Binder substitutions against the Sequestosome-1 PB1 domain

The target is the PB1 domain of human Sequestosome-1.

Target sequence: SLTVKAYLLGKEDAAREIRRFSFCCSPEPEAEAEAAAGPGPCERLLSRVAALFPALRPGGFQAHYRDEDGDLVAFSSDEELTMAMSYVKDDIFRIYIKEK

Starting binder sequence: SPEEMAKRAMEIIRKKIDELAKDPKKAEELIDKIEELGFDDYEVLNIAFEVFNKAKKTQSKEQIERILERMAKRFPAFDKEDIEILLKGYQ

A model of the two together, with the target as the first chain:
Amino acid sequence: SLTVKAYLLGKEDAAREIRRFSFCCSPEPEAEAEAAAGPGPCERLLSRVAALFPALRPGGFQAHYRDEDGDLVAFSSDEELTMAMSYVKDDIFRIYIKEK
Amino acid sequence: SPEEMAKRAMEIIRKKIDELAKDPKKAEELIDKIEELGFDDYEVLNIAFEVFNKAKKTQSKEQIERILERMAKRFPAFDKEDIEILLKGYQ
């Protein structure tokens, strides 16, 4: 599994809250087979985010990762999540949440 | 009960944060109390957030950065990137 730090951003991208949790992108074949009948890893991740931040509503926020230039890049699909995870450092996956 | 003990522990910490907001010399007392009460990684991050938000009302950016750096040295859950993103909110 992977440590995730989620930063809820407010005005001028200042952090309003920080949450830390463990997330498994589905490294187990059996879990992957069961997940094929359920939500993919990105939806699972965003559901955890919505559950952890009281201010957020499902579908009411956009997750971002930070690329190598320091720019926030939105992600909302399993393919985009895979790209986001390629920037993981020190086994900490940092994501940045903006309310819509 | 474990839930009652956790609630009391957080009440103690919030009082220390209020004292720190009024007197920056209270930083080590707060940090020592956090360590004494044995907060987990999630709680330490929440405490750092409260420290920042309370202290920014009365203290300089440099004073707050020093407090947060001391927390990051004592508590591995809280690191340099967390400090950087919090300090973006100082105005």
């Amino acid at each position: 599994s992977l440590t995730v730090k989620a930063y809820l951003l407010g005005k001028e991208d200042a952090a309003r809250e920080i949450r830390r949790f463990s997330f498994c992108c589905s490294p187990e074949p059996e879990a992957e087979a069961e997940a094929a009948a359920g939500p993919g890893p990105c939806e699972r991740l965003l559901s955890r985010v919505a559950a952890l931040f009281p201010a957020l509503r499902p579908g009411g926020f956009q997750a971002h990762y930070r690329d190598e230039d320091g720019d926030l890049v939105a992600f909302s699909s399993d393919e985009e999540l895979t790209m986001a995870m390629s920037y993981v450092k020190d086994d900490i996956f940092r994501i940045y949440i903006k309310e819509k | 009960s474990p839930e009652e003990m956790a609630k009391r522990a957080m009440e103690i910490i919030r009082k220390k944060i209020d004292e720190l907001a009024k007197d920056p010399k209270k930083a080590e007392e707060l940090i020592d109390k956090i360590e004494e009460l044995g907060f987990d990684d999630y709680e330490v991050l929440n405490i750092a957030f409260e420290v920042f938000n309370k202290a920014k009302k009365t203290q300089s950016k440099e004073q707050i950065e020093r407090i947060l750096e001391r927390m990051a040295k004592r508590f591995p859950a809280f690191d340099k990137e967390d400090i950087e993103i919090l300090l973006k909110g100082y105005q």

All structures and binding effects described here are computed, and none has been measured.

What does Y42→N, in helix 3 of the starting binder, do?

Prediction: The candidate ranks slightly better and becomes the baseline. Tyrosine lies against target R19 and hydrogen-bonds to it, whereas the smaller asparagine only grazes it. Binder N46 now bonds to R19 instead, and binder F78 meets target I18, though contacts with target R16 and R94 are lost. The small gain may reflect this rearrangement.

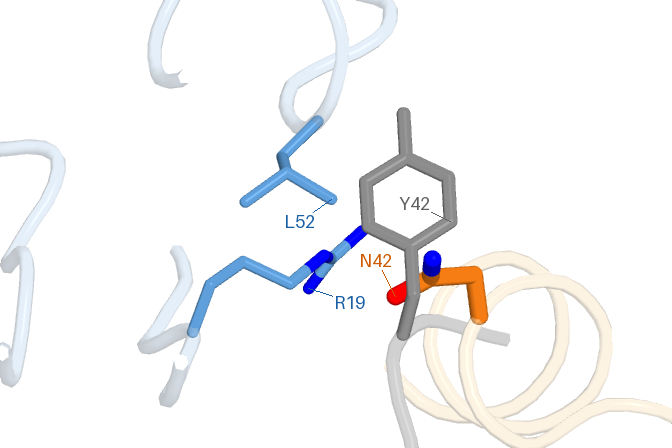
Y42→N near target R19 and L52, with the old side chain in gray overlaid on the new pose, the new one in orange and target residues in blue. Here and below, any dashes link polar atoms that lie close in one sampled model; some don't hold up in repeat predictions, and the text doesn't count them.

How does N46→W, a turn further along the helix, fare?

Prediction: It ranks about the same, so the baseline stays. Tryptophan keeps the contact with target P54 but gives up the hydrogen bond to target R19. Binder N42 gains a backbone hydrogen bond with R19, which may compensate.

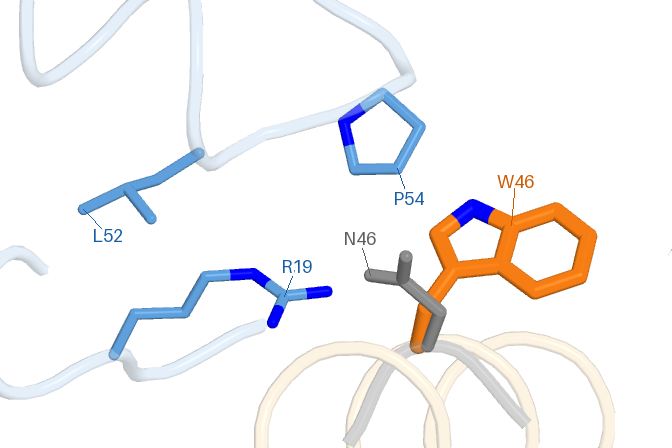
N46→W with target R19, L52 and P54.

What happens when F49→R in helix 3 is paired with A77→D in a binder loop?

Prediction: Predicted affinity rises sharply, and both substitutions enter the baseline. D77 keeps alanine's backbone hydrogen bond to target K5 and adds a salt bridge to target R20. R49 only skims target R16 and E17, where phenylalanine rested against E17 and I18. The pose also shifts, bringing binder L45 onto target I18 and binder D79 into a salt bridge with target R94. An acid beside R20 is a plausible benefit, but neither substitution is tested alone.

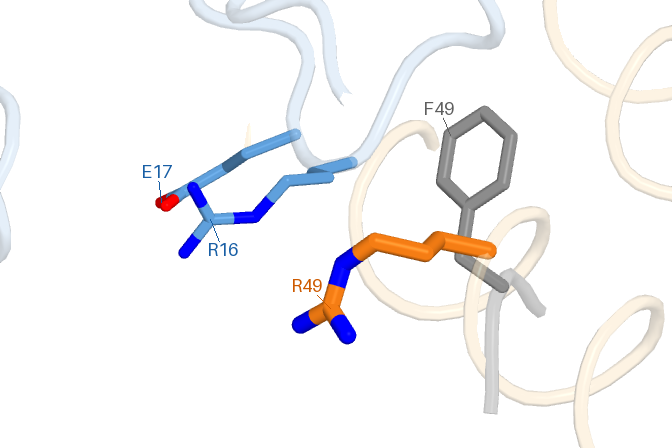
F49→R near target R16 and E17, with the old binder overlaid on the new pose.

What about D41→Y in helix 3 together with D82→V in helix 5?

Prediction: This candidate ranks far worse and is dropped. In the baseline, D41 forms a salt bridge with target R20, while D82 pairs with target K5 and hydrogen-bonds to target Y7. The altered binder cannot be placed reliably. Lost charge pairing is a likely cause, though each substitution's share is unknown.

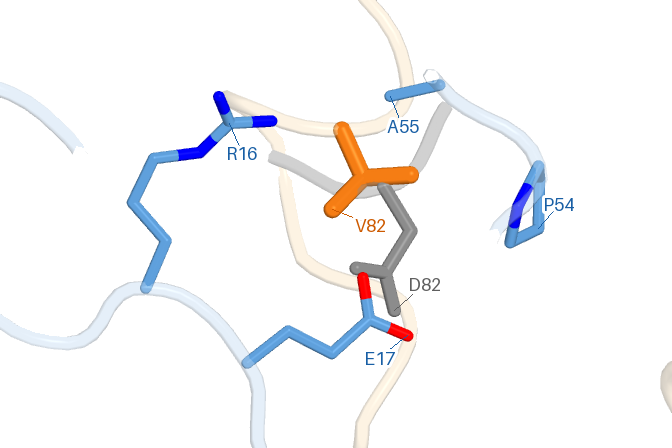
D82→V with target R16, E17, P54 and A55, the old binder overlaid on the new pose.

Does L86→I, in helix 5, make a difference?

Prediction: Predicted affinity is essentially unchanged, and leucine stays. Isoleucine sits more snugly against target I18, but binder D82 loses touch with that residue and binder I85 with target Y96. These changes may cancel out.

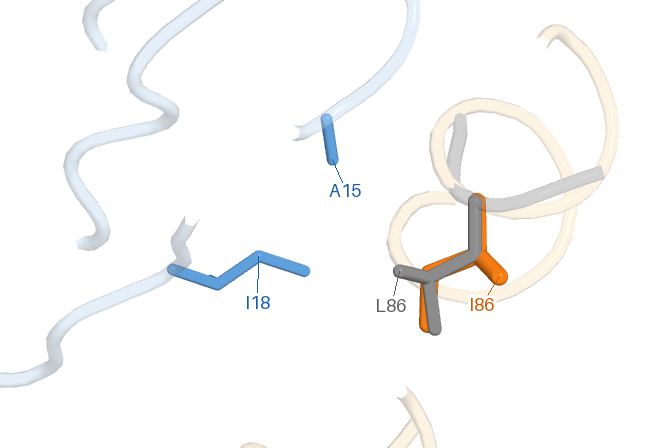
L86→I beside target A15 and I18.

What follows from E81→Y in the same helix?

Prediction: The substitution is computed to be strongly unfavorable and is left out. Glutamate forms a salt bridge with target R66, hydrogen-bonds to target Y96 and lies along target R94. Tyrosine retains only the R94 contact, suggesting that a neutral ring is a poor stand-in for an acid among these arginines.

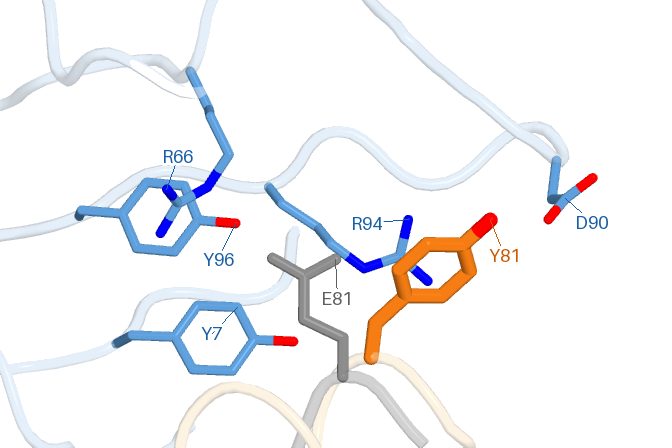
E81→Y among target Y7, R66, D90, R94 and Y96.

How does the binder respond to K88→Q, also in helix 5?

Prediction: Predicted affinity falls steeply, so lysine remains. K88 touches target A14 and sits near the positive charge of target R66. Removing that repulsion might seem helpful, yet the glutamine candidate has no dependable binding arrangement. The contacts do not explain so large a loss.

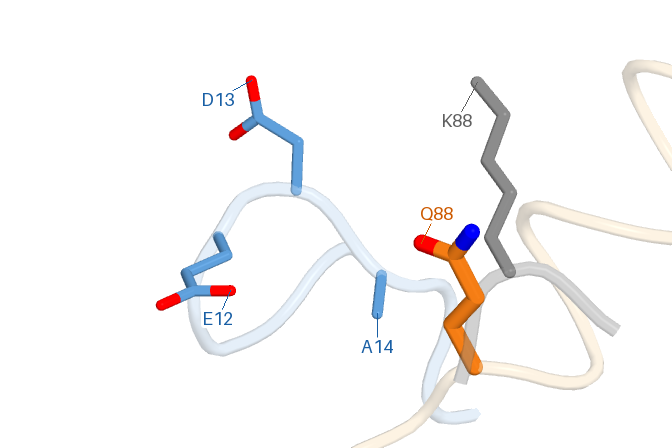
K88→Q near target E12, D13 and A14.

Back at binder position 81, what does E81→H do?

Prediction: It ranks far worse, and the baseline holds. The modelled placement is too uncertain to assign new contacts. Histidine is mostly neutral, so it probably cannot replace glutamate's attraction to target R66.

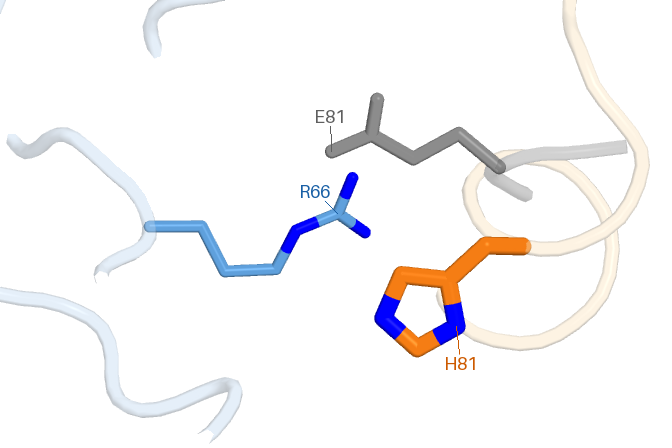
E81→H near target R66, with the old binder overlaid on the new pose.

What if helix 3 takes both N42→E and L45→E?

Prediction: The pair is predicted to diminish binding greatly, and neither is kept. In the baseline, N42 hydrogen-bonds to the backbone of target R20 and L45 rests on target I18. With both glutamates, no trustworthy pose emerges. A charge against nonpolar I18 could be costly, but this candidate cannot separate the two effects.

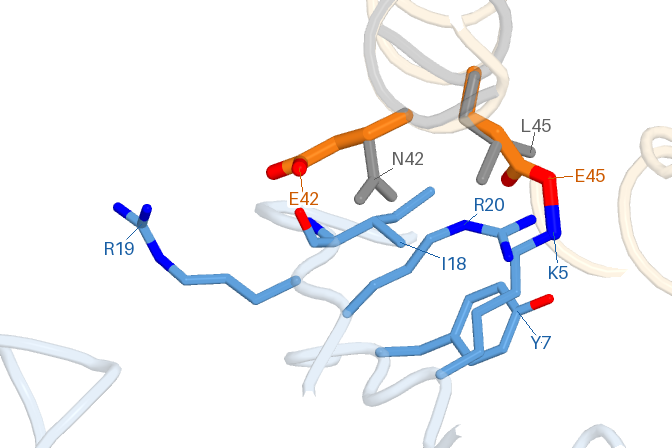
N42→E and L45→E near target I18, R19 and R20, with the old binder overlaid on the new pose.

Where does N46→S, in helix 3, land?

Prediction: It ranks better and becomes the baseline. In the current pose, neither asparagine nor serine makes a lasting contact with the target. Binder D41 gains packing against target R20, so the effect may be indirect, but the contacts offer no clear reason.

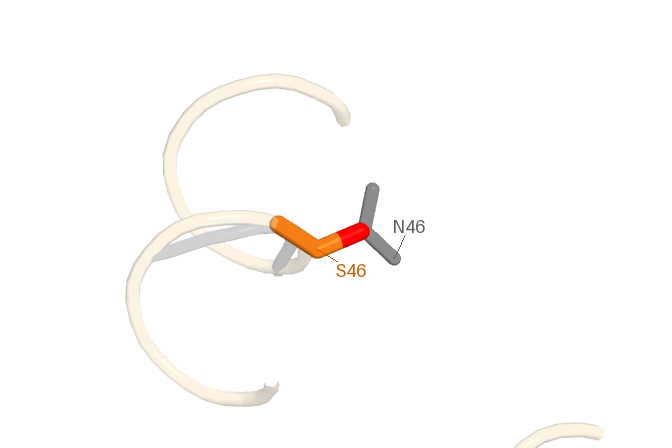
N46→S, with no target residue close enough to be drawn.

What does L45→E do on its own?

Prediction: Predicted affinity drops sharply, and leucine is retained. Again the binder finds no reliable placement, so this substitution is damaging even without N42→E. Leucine's hydrocarbon side chain suits target I18, whereas a carboxylate there would presumably pay heavily for shedding water.

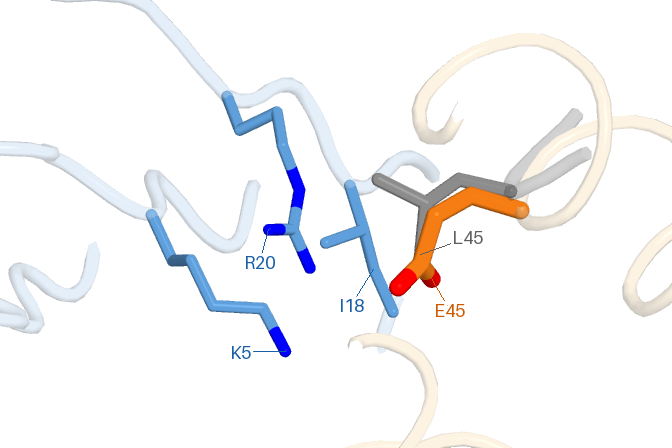
L45→E with target K5, I18 and R20.

How does D41→H, earlier in helix 3, compare?

Prediction: The substitution is computed to be about neutral and is not adopted. Histidine stays against target R20, replacing the salt bridge with a hydrogen bond, while binder D82 gains a salt bridge to target R94. A negative charge at position 41 therefore seems dispensable, at least when a polar contact remains.

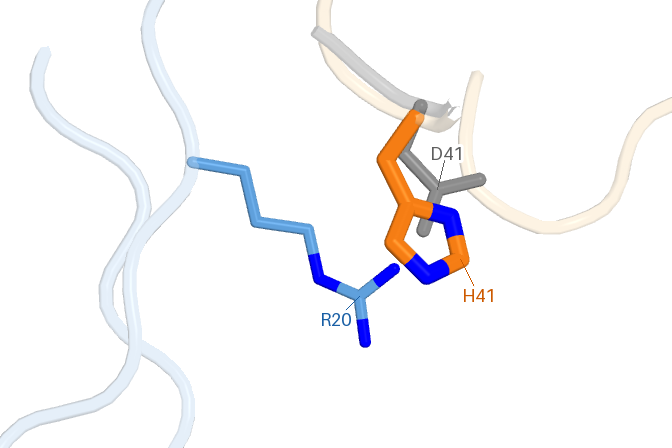
D41→H beside target R20.

And what of L45→N, an uncharged side chain at this helix 3 position?

Prediction: This candidate ranks far worse and is set aside. Asparagine hardly reaches target I18, which leucine covered, and binder D82 loses its packing against target K5. Taken with the glutamate result, this points to the loss of nonpolar contact as the shared problem.

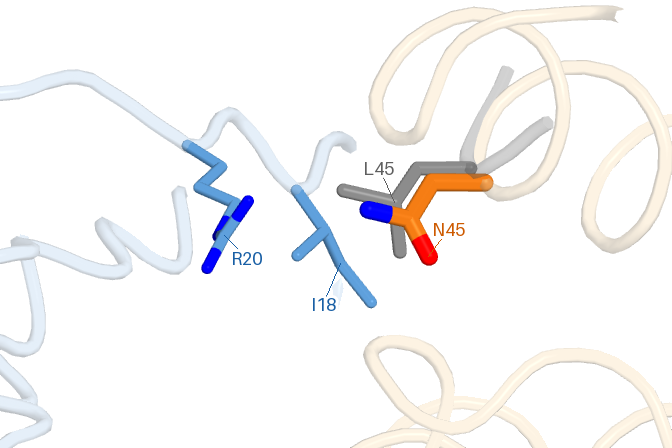
L45→N near target I18 and R20.

What comes of E81→Q, which swaps an acid in helix 5 for its amide?

Prediction: It is predicted to diminish binding severely, so glutamate stays. In this baseline, E81 lies against target R94 and hydrogen-bonds to target Y96. Glutamine has nearly the same shape and can also hydrogen-bond, yet it leaves the binder's position uncertain. Tyrosine, histidine and glutamine all lack the negative charge, which appears to be what matters.

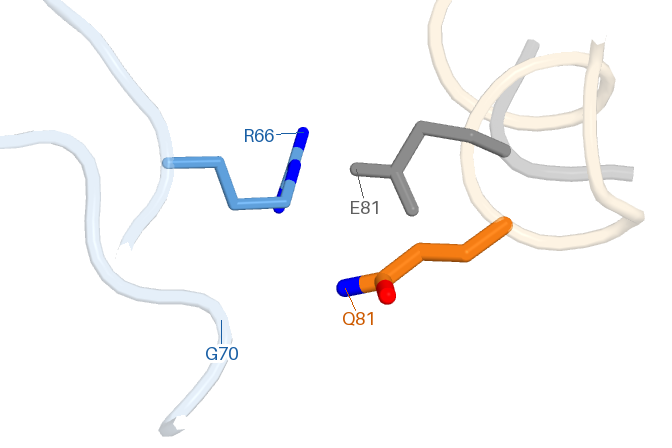
E81→Q with target R66 and G70, the old binder overlaid on the new pose.

What is the effect of I85→E, a turn further along helix 5?

Prediction: Predicted affinity holds roughly level, and the baseline is unchanged. Like isoleucine, glutamate contacts target Y7 and Y96 and keeps a backbone-to-backbone hydrogen bond with target A15. It adds a salt bridge to target R66 but loses packing against target A14 and A15, and binder E81 no longer bonds to Y96. The gains and losses seem to balance.

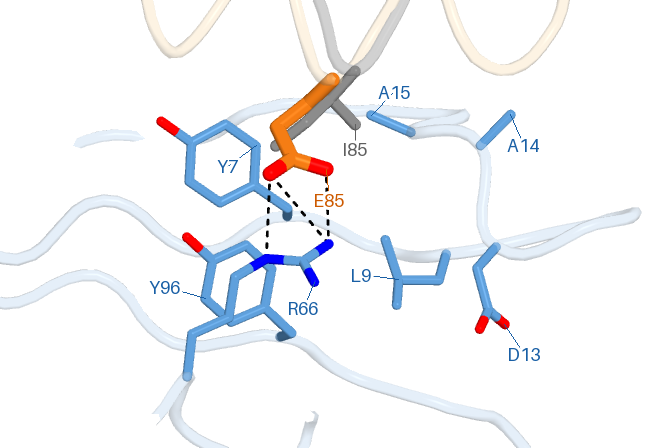
I85→E among target Y7, A14, A15, R66 and Y96.

How does I85→M fare at the same position?

Prediction: The substitution is predicted to boost binding and is kept. Methionine preserves the contacts with target Y7 and Y96 and the backbone bond to target A15, while binder L86 settles against target I18. Like glutamate, it gives up packing against A14 and A15. A flexible, nonpolar chain may fit the tyrosine rings better than either a branched or a charged one.

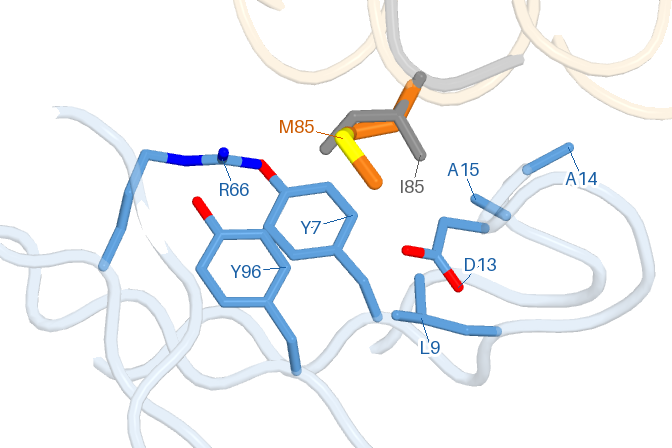
I85→M among target Y7, A14, A15, R66 and Y96.

The best design overall carries Y42→N, N46→S, F49→R, A77→D and I85→M. It ranks far better than the start, and its interface is predicted with confidence.

Final binder sequence: SPEEMAKRAMEIIRKKIDELAKDPKKAEELIDKIEELGFDDNEVLSIAREVFNKAKKTQSKEQIERILERMAKRFPDFDKEDIEMLLKGYQ

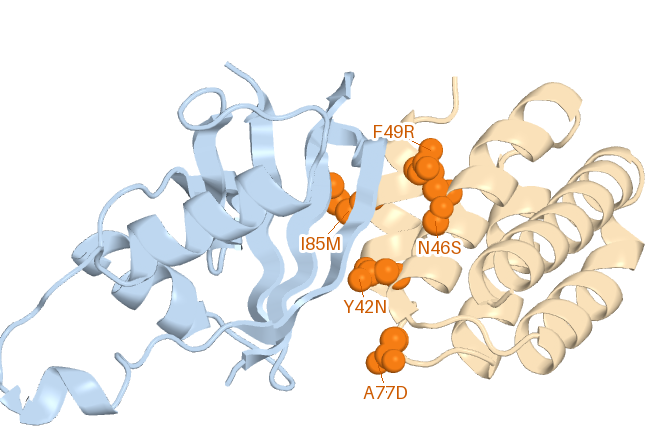
The final complex, with the target in pale blue, the binder in pale orange and side chains that differ from the start as orange spheres.

Against this target, the predictions favor a binder that meets the positively charged strands with acids and covers their nonpolar surfaces with hydrophobic side chains. Binder D41 and D77 pair with target R20, binder D79 with target K5 and R94, and binder D82 with target K5. The clearest case for an acid is binder E81, beside target R66, R94 and Y96. Position 41 also tolerates histidine.

For packing, the predictions favor leucine at binder position 45 against target I18, with leucine or isoleucine at 86, and methionine at 85 against target Y7 and Y96. Small polar side chains do well at binder positions 42, where asparagine bonds to the backbone of target R20, and 46, where serine ranks best.

The changes to avoid, as modelled, are a polar or charged residue at binder position 45, a neutral one at 81, and the joint loss of D41 and D82. Binder K88 is also favored over glutamine, despite the like charge nearby.